The starting design is a 117-residue nanobody with no reliably predicted position on its target, a GP-PDE domain-containing protein from Alphaproteobacteria.

Target sequence: MRGQRQAGEGARRDPHPFLDHPLPIGFAHRGGALEVEENTMAAFAHAVALGFSHVETDVQATRDGVAVIFHDDTLERMTGEPVRVDALDWNELKRRRTRGGNAIPRLDELLAAWPGLFVNLEAKSDAAVAPMTEAIHAAGALRRVCVGSFAARRTAEAVRRLGPGLLWSPGQGGVLRLWLRGWGLPLSLPGFGALQVPPSHHGIPVVTRRFVAAAHAAGVQVHVWTVDDAAEMQRLLALGVDGLMSDRPSLLREVIAGWRR

Starting nanobody: QWQLVESGGGLVQAGGSLRLSCTASGFTFRIIFTGWYRQTAGNEREWVAFIFRGGLILYADSVKGRFTISRDNAKNTVYLQMNSLKPEDTAVYYCAALDMIRMELSWGQGTPVTVSS

Folding the sequences together gives this model.
């Protein structure tokens, strides 16, 4: 059975297109940050050239409400400038260049450049949620994105704006509820369709065979981030995870190819 | 290695109280949570209550408000105070603890509780 693990789906419903791929699914984390500068159009192009169907990225908002592809609250790490992203209008931000000489992309630019690309989007601020959902709607991208955040209010707001057809992944509360179900607690789950989780949290294993089994029993896929070591990739695949997110997409591609054979 | 030993079970009339104890021996610093399951004849064990290393406490709906779980770290002991007992609380009560390293539950031997009507 190939990826029919989304919560609430029956055997006769089409699976969500974001999840309906040969497993395991590879994600280029920030476009492949250890191979090309993170969160740039060049990094996403690199991932696509390698044959990736999925990328992962981060969304911030400018002061004037433009959704941009950027991880940090400030420009300091990527540009050297200790200025907040939300302190600049887009017309100001578009003139900045990263340390690698790249422009900071808009989300609408990413979604338009590859209309078939599946994009996992993390909302990095409350202010990013509205512009992110507007860009998704305008691009007609509802069926090719998954939205996540550590803050449950952001994913709840995204679902409110875009409707129940939006694929989303939970923050810590939903992850904990699923994790506890593996130990026999009959906890209800919100309507998320994927778990996008680290292998462990504060020394406590999160991704275990029991966790994966509990997720699959609930019809939910498990995608693990950020995994850049081949042995760890193989270990997680042996646990039955459905996807891996890596800053080394070239390595991930080779590991997935070897796994499938 | 470490073990779990339960005590405090017995026969009690409906409306009565019992206090179960679960004492861990050995190295207990690895325990993520300790708690209680119960099992009636012919059924699978069902969860009752957990207490986490960090102090989070969870109860099954069927016991909430009647049962209280607590911990004495000096004695490595977790207690289940069972009040307002009902005949449907009749079961073998098992202490269980989750080991952070092995990621497996360790089980006590079980302590029978019978609540007569």
């Amino acid at each position: 059975m190939r990826g029919q693990r989304q919560a609430g789906e029956g055997a006769r419903r089409d699976p969500h297109p974001f999840l309906d791929h040969p497993l395991p699914i590879g994600f280029a984390h920030r476009g492949g940050a250890l191979e090309v500068e993170e969160n740039t159009m060049a990094a996403f192009a690199h991932a696509v050239a390698l044959g990736f169907s999925h990328v992962e990225t981060d969304v911030q908002a400018t002061r004037d409400g433009v959704a941009v592809i950027f991880h940090d609250d400030t420009l300091e790490r990527m540009t050297g400038e200790p200025v907040r992203v939300d302190a600049l209008d887009w017309n100001e931000l578009k003139r900045r260049r990263t340390r690698g000489g790249n422009a900071i992309p808009r989300l609408d630019e990413l979604l338009a450049a590859w209309p078939g690309l599946f994009v996992n989007l993390e909302a990095k601020s409350d202010a990013a949620v509205a512009p992110m959902t507007e860009a998704i709607h305008a691009a007609g991208a509802l069926r090719r994105v998954c939205v996540g955040s550590f803050a449950a209010r952001r994913t709840a707001e995204a679902v409110r704006r875009l409707g129940p057809g939006l694929l989303w992944s939970p923050g810590q509360g939903g992850v904990l509820r699923l994790w506890l179900r593996g130990w026999g607690l009959p906890l209800s789950l919100p309507g998320f369709g994927a778990l996008q989780v680290p292998p462990s949290h504060h020394g406590i294993p999160v991704v275990t065979r029991r966790f994966v089994a509990a997720a699959h029993a609930a019809g939910v896929q498990v995608h693990v981030w950020t995994v850049d070591d081949a042995a760890e990739m193989q270990r997680l695949l042996a646990l039955g995870v459905d996807g891996l997110m890596s800053d080394r997409p070239s390595l991930l591609r080779e590991v997935i190819a070897g796994w499938r054979r | 290695q470490w073990q779990l030993v339960e005590s405090g079970g017995g026969l009690v009339q409906a409306g009565g109280s019992l206090r179960l104890s679960c004492t861990a021996s050995g190295f207990t610093f690895r325990i993520i949570f300790t708690g209680w399951y119960r099992q009636t004849a012919g059924n699978e064990r069902e969860w009752v209550a957990f207490i986490f290393r960090g102090g989070l406490i969870l109860y099954a709906d069927s016991v909430k408000g009647r049962f209280t779980i607590s911990r004495d770290n000096a004695k490595n002991t977790v207690y289940l105070q069972m009040n307002s007992l009902k005949p449907e609380d009749t079961a073998v009560y098992y202490c269980a603890a989750l080991d952070m390293i092995r990621m497996e539950l360790s089980w006590g031997q079980g302590t029978p509780v019978t609540v007569s009507s």

All structures and outcomes here are computed predictions about the interface, not measurements. Numbering runs sequentially along each chain, without an antibody scheme. Each variant edits the best nanobody so far, called the parent.

## Variant 1: Met100 and Leu105

The edits are Met100 to Arg and Leu105 to Met, both in CDR3, where the old contacts cannot be assigned. Carrying both, the binder is predicted to interact far more strongly with the target, and it becomes the parent.

Arg100 hydrogen-bonds to the backbone of target Gly203, and Met105 rests against target Trp183. Either contact could help settle the binder.

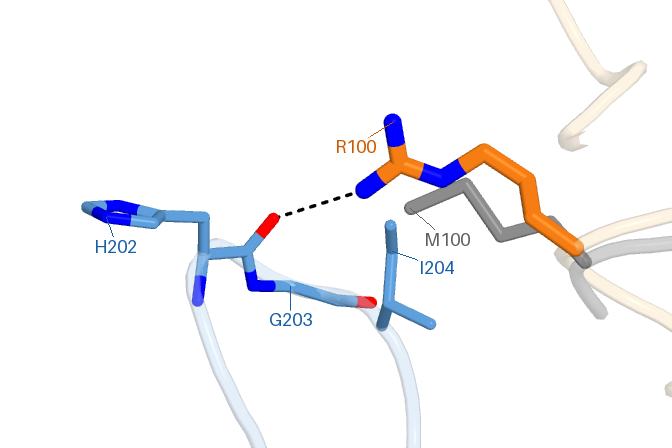
Met100 to Arg near target His202, Gly203 and Ile204, with the old side chain gray, the new one orange and target residues blue. These views use one predicted model apiece and draw its polar contacts as dashes; the text follows the consensus of the predictions, so the two can differ.

## Variant 2: Phe52

CDR2's Phe52, which lies against target Leu180, goes to Leu. The variant shows poorer predicted binding, so Phe stays.

Leu52 only grazes target Leu176. Binder Leu58 picks up target Leu187, while Arg100 loses its hydrogen bond. The broad aromatic ring probably covers this hydrophobic helix better than Leu can.

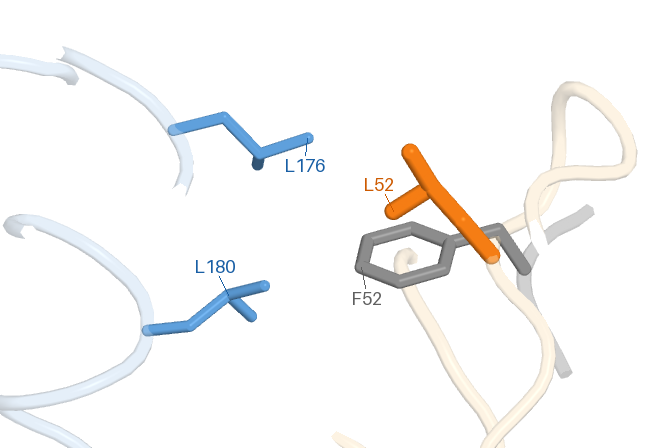
Phe52 to Leu, with target Leu176 and Leu180.

## Variant 3: Thr34 and Leu98

Thr34 to Met changes a CDR1 residue with no consistent target contact, and Leu98 to Val shortens a CDR3 residue touching target Trp179 and Trp183. If both edits are made, binding is likely to be better, and they carry forward.

Met34 makes no consistent contact either, and Val98 keeps only Trp183. The binder shifts and gives up Arg100's hydrogen bond, which therefore looks dispensable. The smaller Val may allow better seating, though Met34 could contribute indirectly.

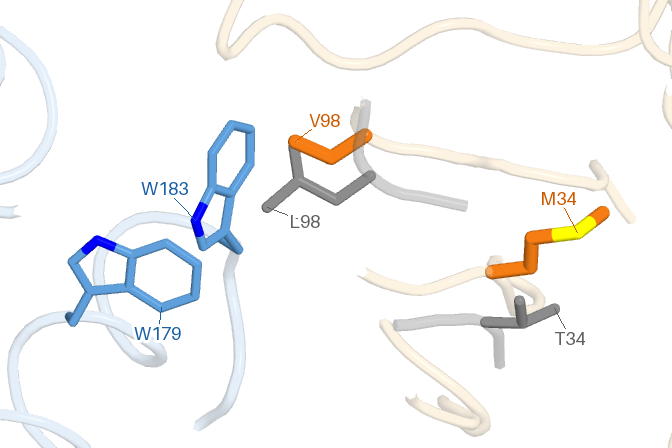
Leu98 to Val and Thr34 to Met, with target Trp179 and Trp183.

## Variant 4: Val98

Val98 to Ile adds one carbon beside target Trp183. With Ile, the modelled interaction is far weaker than the parent's, so Val stays.

Ile98 still meets Trp183, but the binder moves. Both side chains are hydrophobic and beta-branched, which points to size as the likely problem.

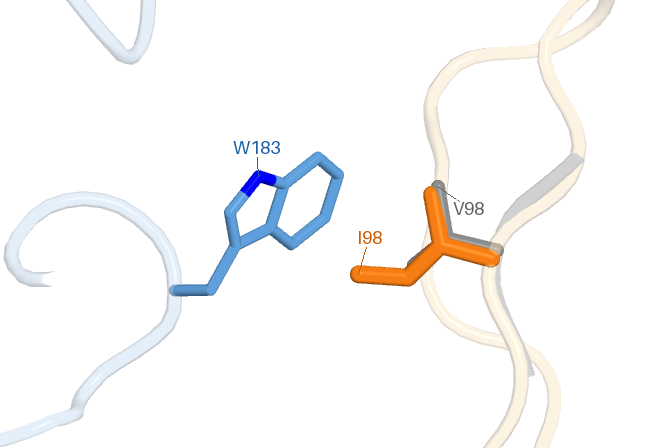
Val98 to Ile beside target Trp183.

## Variant 5: Phe50 and Phe52

Phe50 to Tyr and Phe52 to Val alter the CDR2 residues touching target Leu185 and Leu180, respectively. This variant shows much poorer predicted binding and is dropped.

The binder can no longer be placed reliably. Tyr brings a polar hydroxyl to a greasy patch and Val removes a ring, so either edit could be responsible.

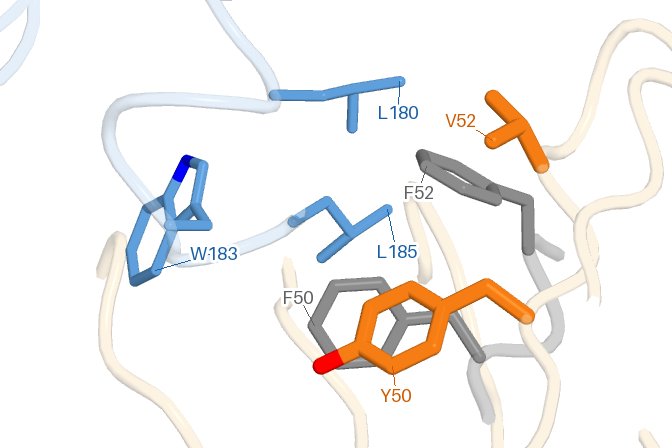
Phe50 to Tyr and Phe52 to Val, with target Leu180, Trp183 and Leu185.

## Variant 6: Leu58 and Arg100

Leu58, which brushes target Leu180 and Leu185 from CDR2, goes to Gly. Arg100, lightly touching target Gly203 and Pro205, goes to Ser. If both are changed, binding is expected to be poorer, so the parent stands.

Neither replacement keeps a steady contact, although binder Phe50 gains target Leu187. The light contacts may matter, or Gly may loosen CDR2.

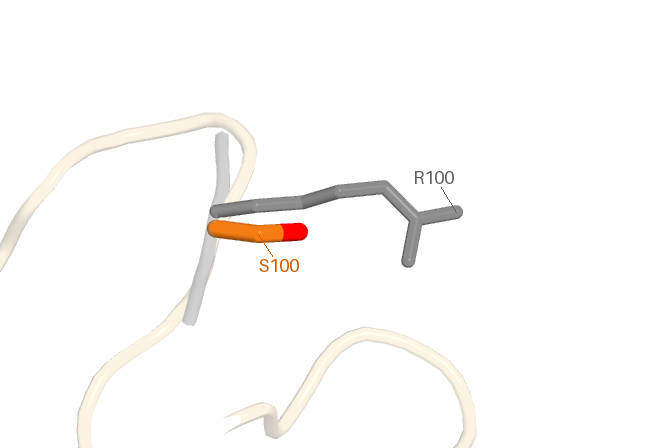
Arg100 to Ser, with the old binder laid onto the new pose and no target residue close enough to draw.

## Variant 7: Phe29 and Leu56

The edits are Phe29 to Ser in CDR1 and Leu56 to Met in CDR2, and neither old residue consistently reaches the target. Carrying the pair, the binder forms a stronger predicted interaction and becomes the parent.

Ser29 stays out of steady contact, but Met56 reaches target Leu176, and binder Met103 gains target Thr208. Met's longer reach plausibly helps, though an indirect effect of Ser29 cannot be excluded.

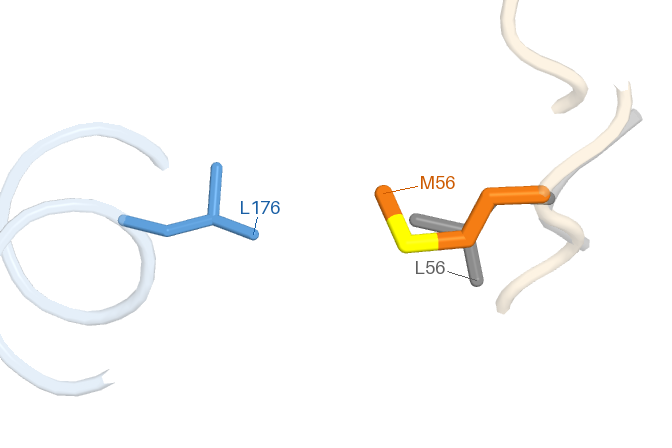
Leu56 to Met beside target Leu176.

## Variant 8: Phe50

Phe50, resting on target Leu185, goes to Met. The Met50 variant shows better computed binding, and the edit is kept.

Met50 holds the same leucine, while binder Phe52 adds target Trp179. A flexible hydrophobic chain may let that neighbouring ring settle more fully against the helix.

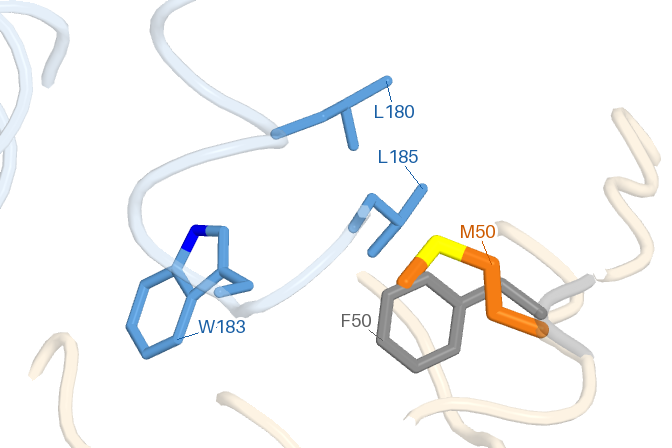
Phe50 to Met, with target Leu180, Trp183 and Leu185.

## Variant 9: Val98

Val98 to Tyr puts an aromatic ring where Val meets target Trp183. If this edit is made, binding is likely to be far poorer, so Val remains.

No dependable binding position emerges. Crowding is a reasonable inference, since even Ile fares badly here.

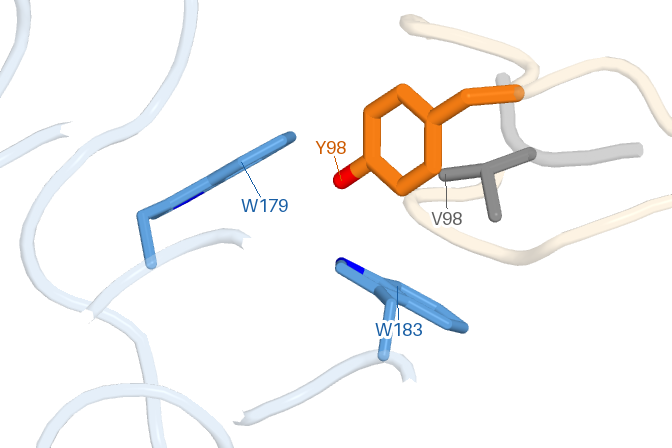
Val98 to Tyr, with target Trp179 and Trp183.

## Variant 10: Leu58 and Met103

Leu58, grazing target Leu180 and Leu185, goes to Asn. CDR3's Met103, nestled against target Trp179, Pro205 and Thr208, goes to Gln. With these edits, the predicted interaction is far weaker than the parent's, and neither is kept.

The binder's placement becomes uncertain. Both edits put amides against largely nonpolar surfaces, where shedding water is probably costly. Met103 has more contact to lose, but its share is not isolated.

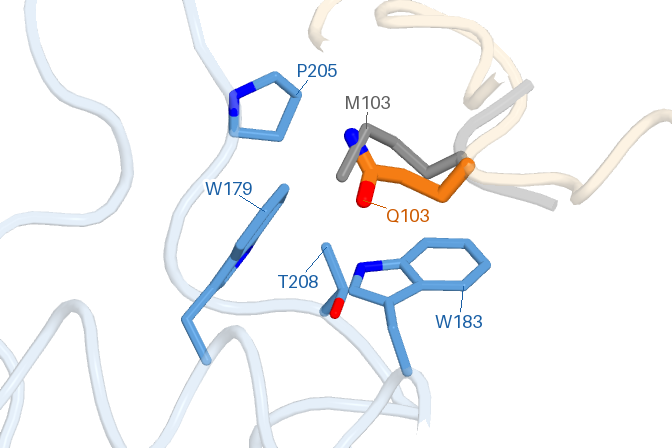
Met103 to Gln, with target Trp179, Trp183, Pro205 and Thr208.

## Variant 11: Phe33 and Met105

Phe33 to Met replaces a CDR1 ring touching target Trp179 and Trp183, and Met105 to Ser shortens another partner of Trp183. The variant shows far poorer modelled binding and is discarded.

There is no trustworthy pose to inspect. Reduced hydrophobic cover on the tryptophans is a likely cause, through either edit or both.

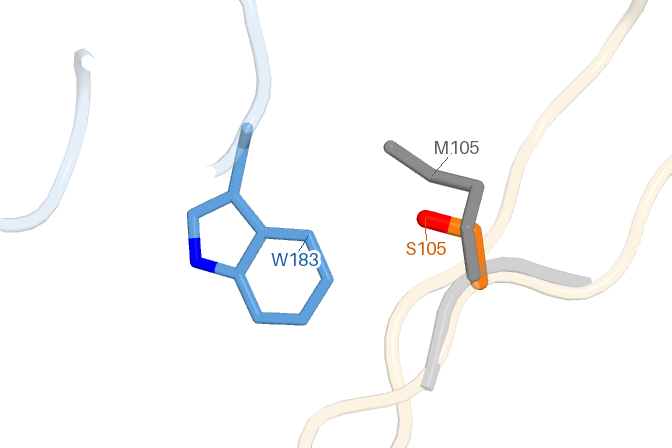
Met105 to Ser near target Trp183, with the variant laid onto the parent's pose.

## Variant 12: Met50 and Val98

Met50 to Phe and Val98 to Leu restore the starting residues at positions touching target Leu185 and Trp183, respectively. If both revert, binding is expected to be far poorer, so the parent is retained.

Phe50 keeps Leu185, Leu98 touches target Trp179 as well as Trp183, and binder Arg100 gains target Ile204. However, binder Ile32 loses Ile204 and binder Phe52 loses Trp179. The bulkier pair seems to make its contacts at the expense of other residues.

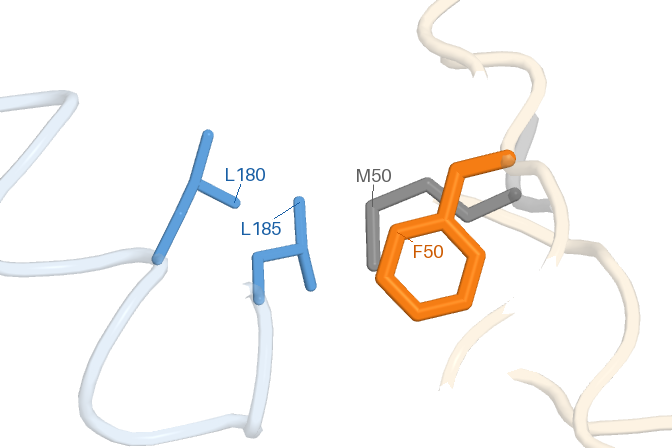
Met50 to Phe, with target Leu180 and Leu185.

## Variant 13: Ile32

CDR1's Ile32, in contact with target Ile204, goes to Val. Carrying Val32, the binder forms a predicted interaction that roughly matches the parent's, and Ile stays.

Val still reaches Ile204, so the extra carbon appears to matter little.

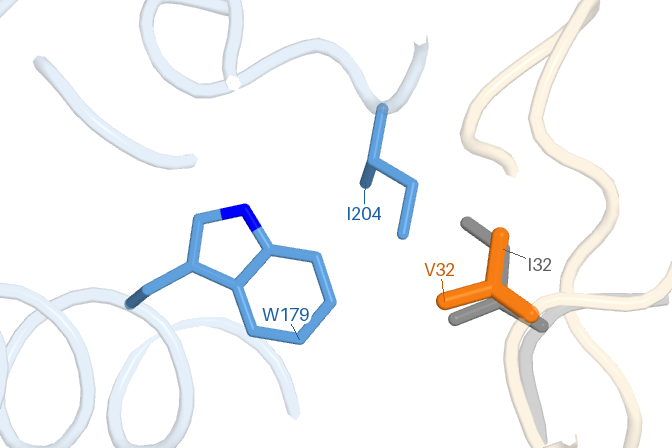
Ile32 to Val, with target Trp179 and Ile204.

## Variant 14: Arg100 and Met103

Arg100 to Met changes a residue skimming target Gly203 and Pro205, while Met103 to Leu changes one spanning target Trp179, Pro205 and Thr208. This variant shows poorer predicted binding and is not kept.

Met100 only brushes target Gly203, Ile204 and Pro205, and Leu103 retains just Pro205. Branched Leu probably lacks Met's reach, although losing Arg may also contribute.

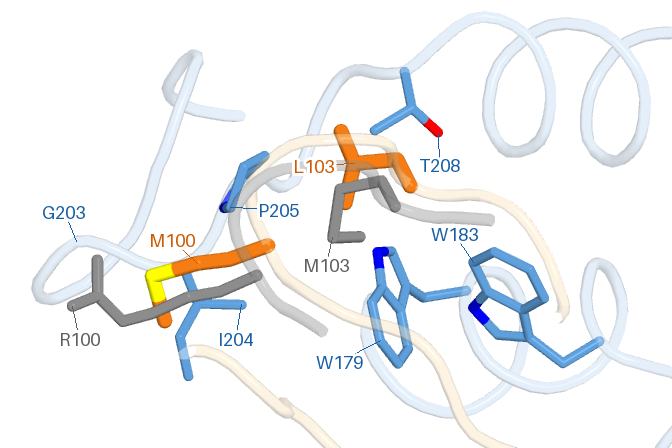
Met103 to Leu and Arg100 to Met, with target Trp179, Trp183, Gly203, Ile204, Pro205 and Thr208.

## What the predictions favor

The best design is variant 8, predicted to bind far better than the start and with a confidently modelled interface. It carries Ser29, Met34, Met50, Met56, Val98, Arg100 and Met105.

Final nanobody: QWQLVESGGGLVQAGGSLRLSCTASGFTSRIIFMGWYRQTAGNEREWVAMIFRGGMILYADSVKGRFTISRDNAKNTVYLQMNSLKPEDTAVYYCAAVDRIRMEMSWGQGTPVTVSS

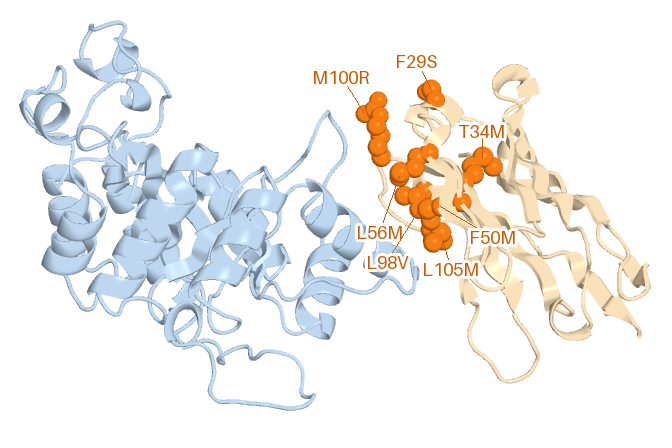
The final complex, with the target pale blue, the binder pale orange and side chains that differ from the start as orange spheres.

The predictions favor a closely fitted hydrophobic surface around the target's helical Trp179 and Trp183. Binder Phe33 touches both, Phe52 covers target Trp179 and Leu180, and Val98 and Met105 meet Trp183. Two framework residues, never edited, also take part: Tyr37 hydrogen-bonds to the backbone of Trp183, and Trp47 lies on target Leu185 and Pro186.

Against the target's loops, flexible Met is favored at binder position 50, facing Leu185, and apparently at 103, bridging Trp179, Pro205 and Thr208. Either Ile or Val serves at 32, opposite target Ile204. Met56 is retained, but is not among the final design's main contacts.

Single edits argue most clearly for keeping 98 as small as Val and keeping the ring at 52. Paired edits suggest also avoiding polar replacements at 50, 58, 103 and 105, and the loss of Phe33. Above all, the predictions favor hydrophobic side chains of a fitting size, since extra bulk can gain a contact yet worsen the interface as a whole.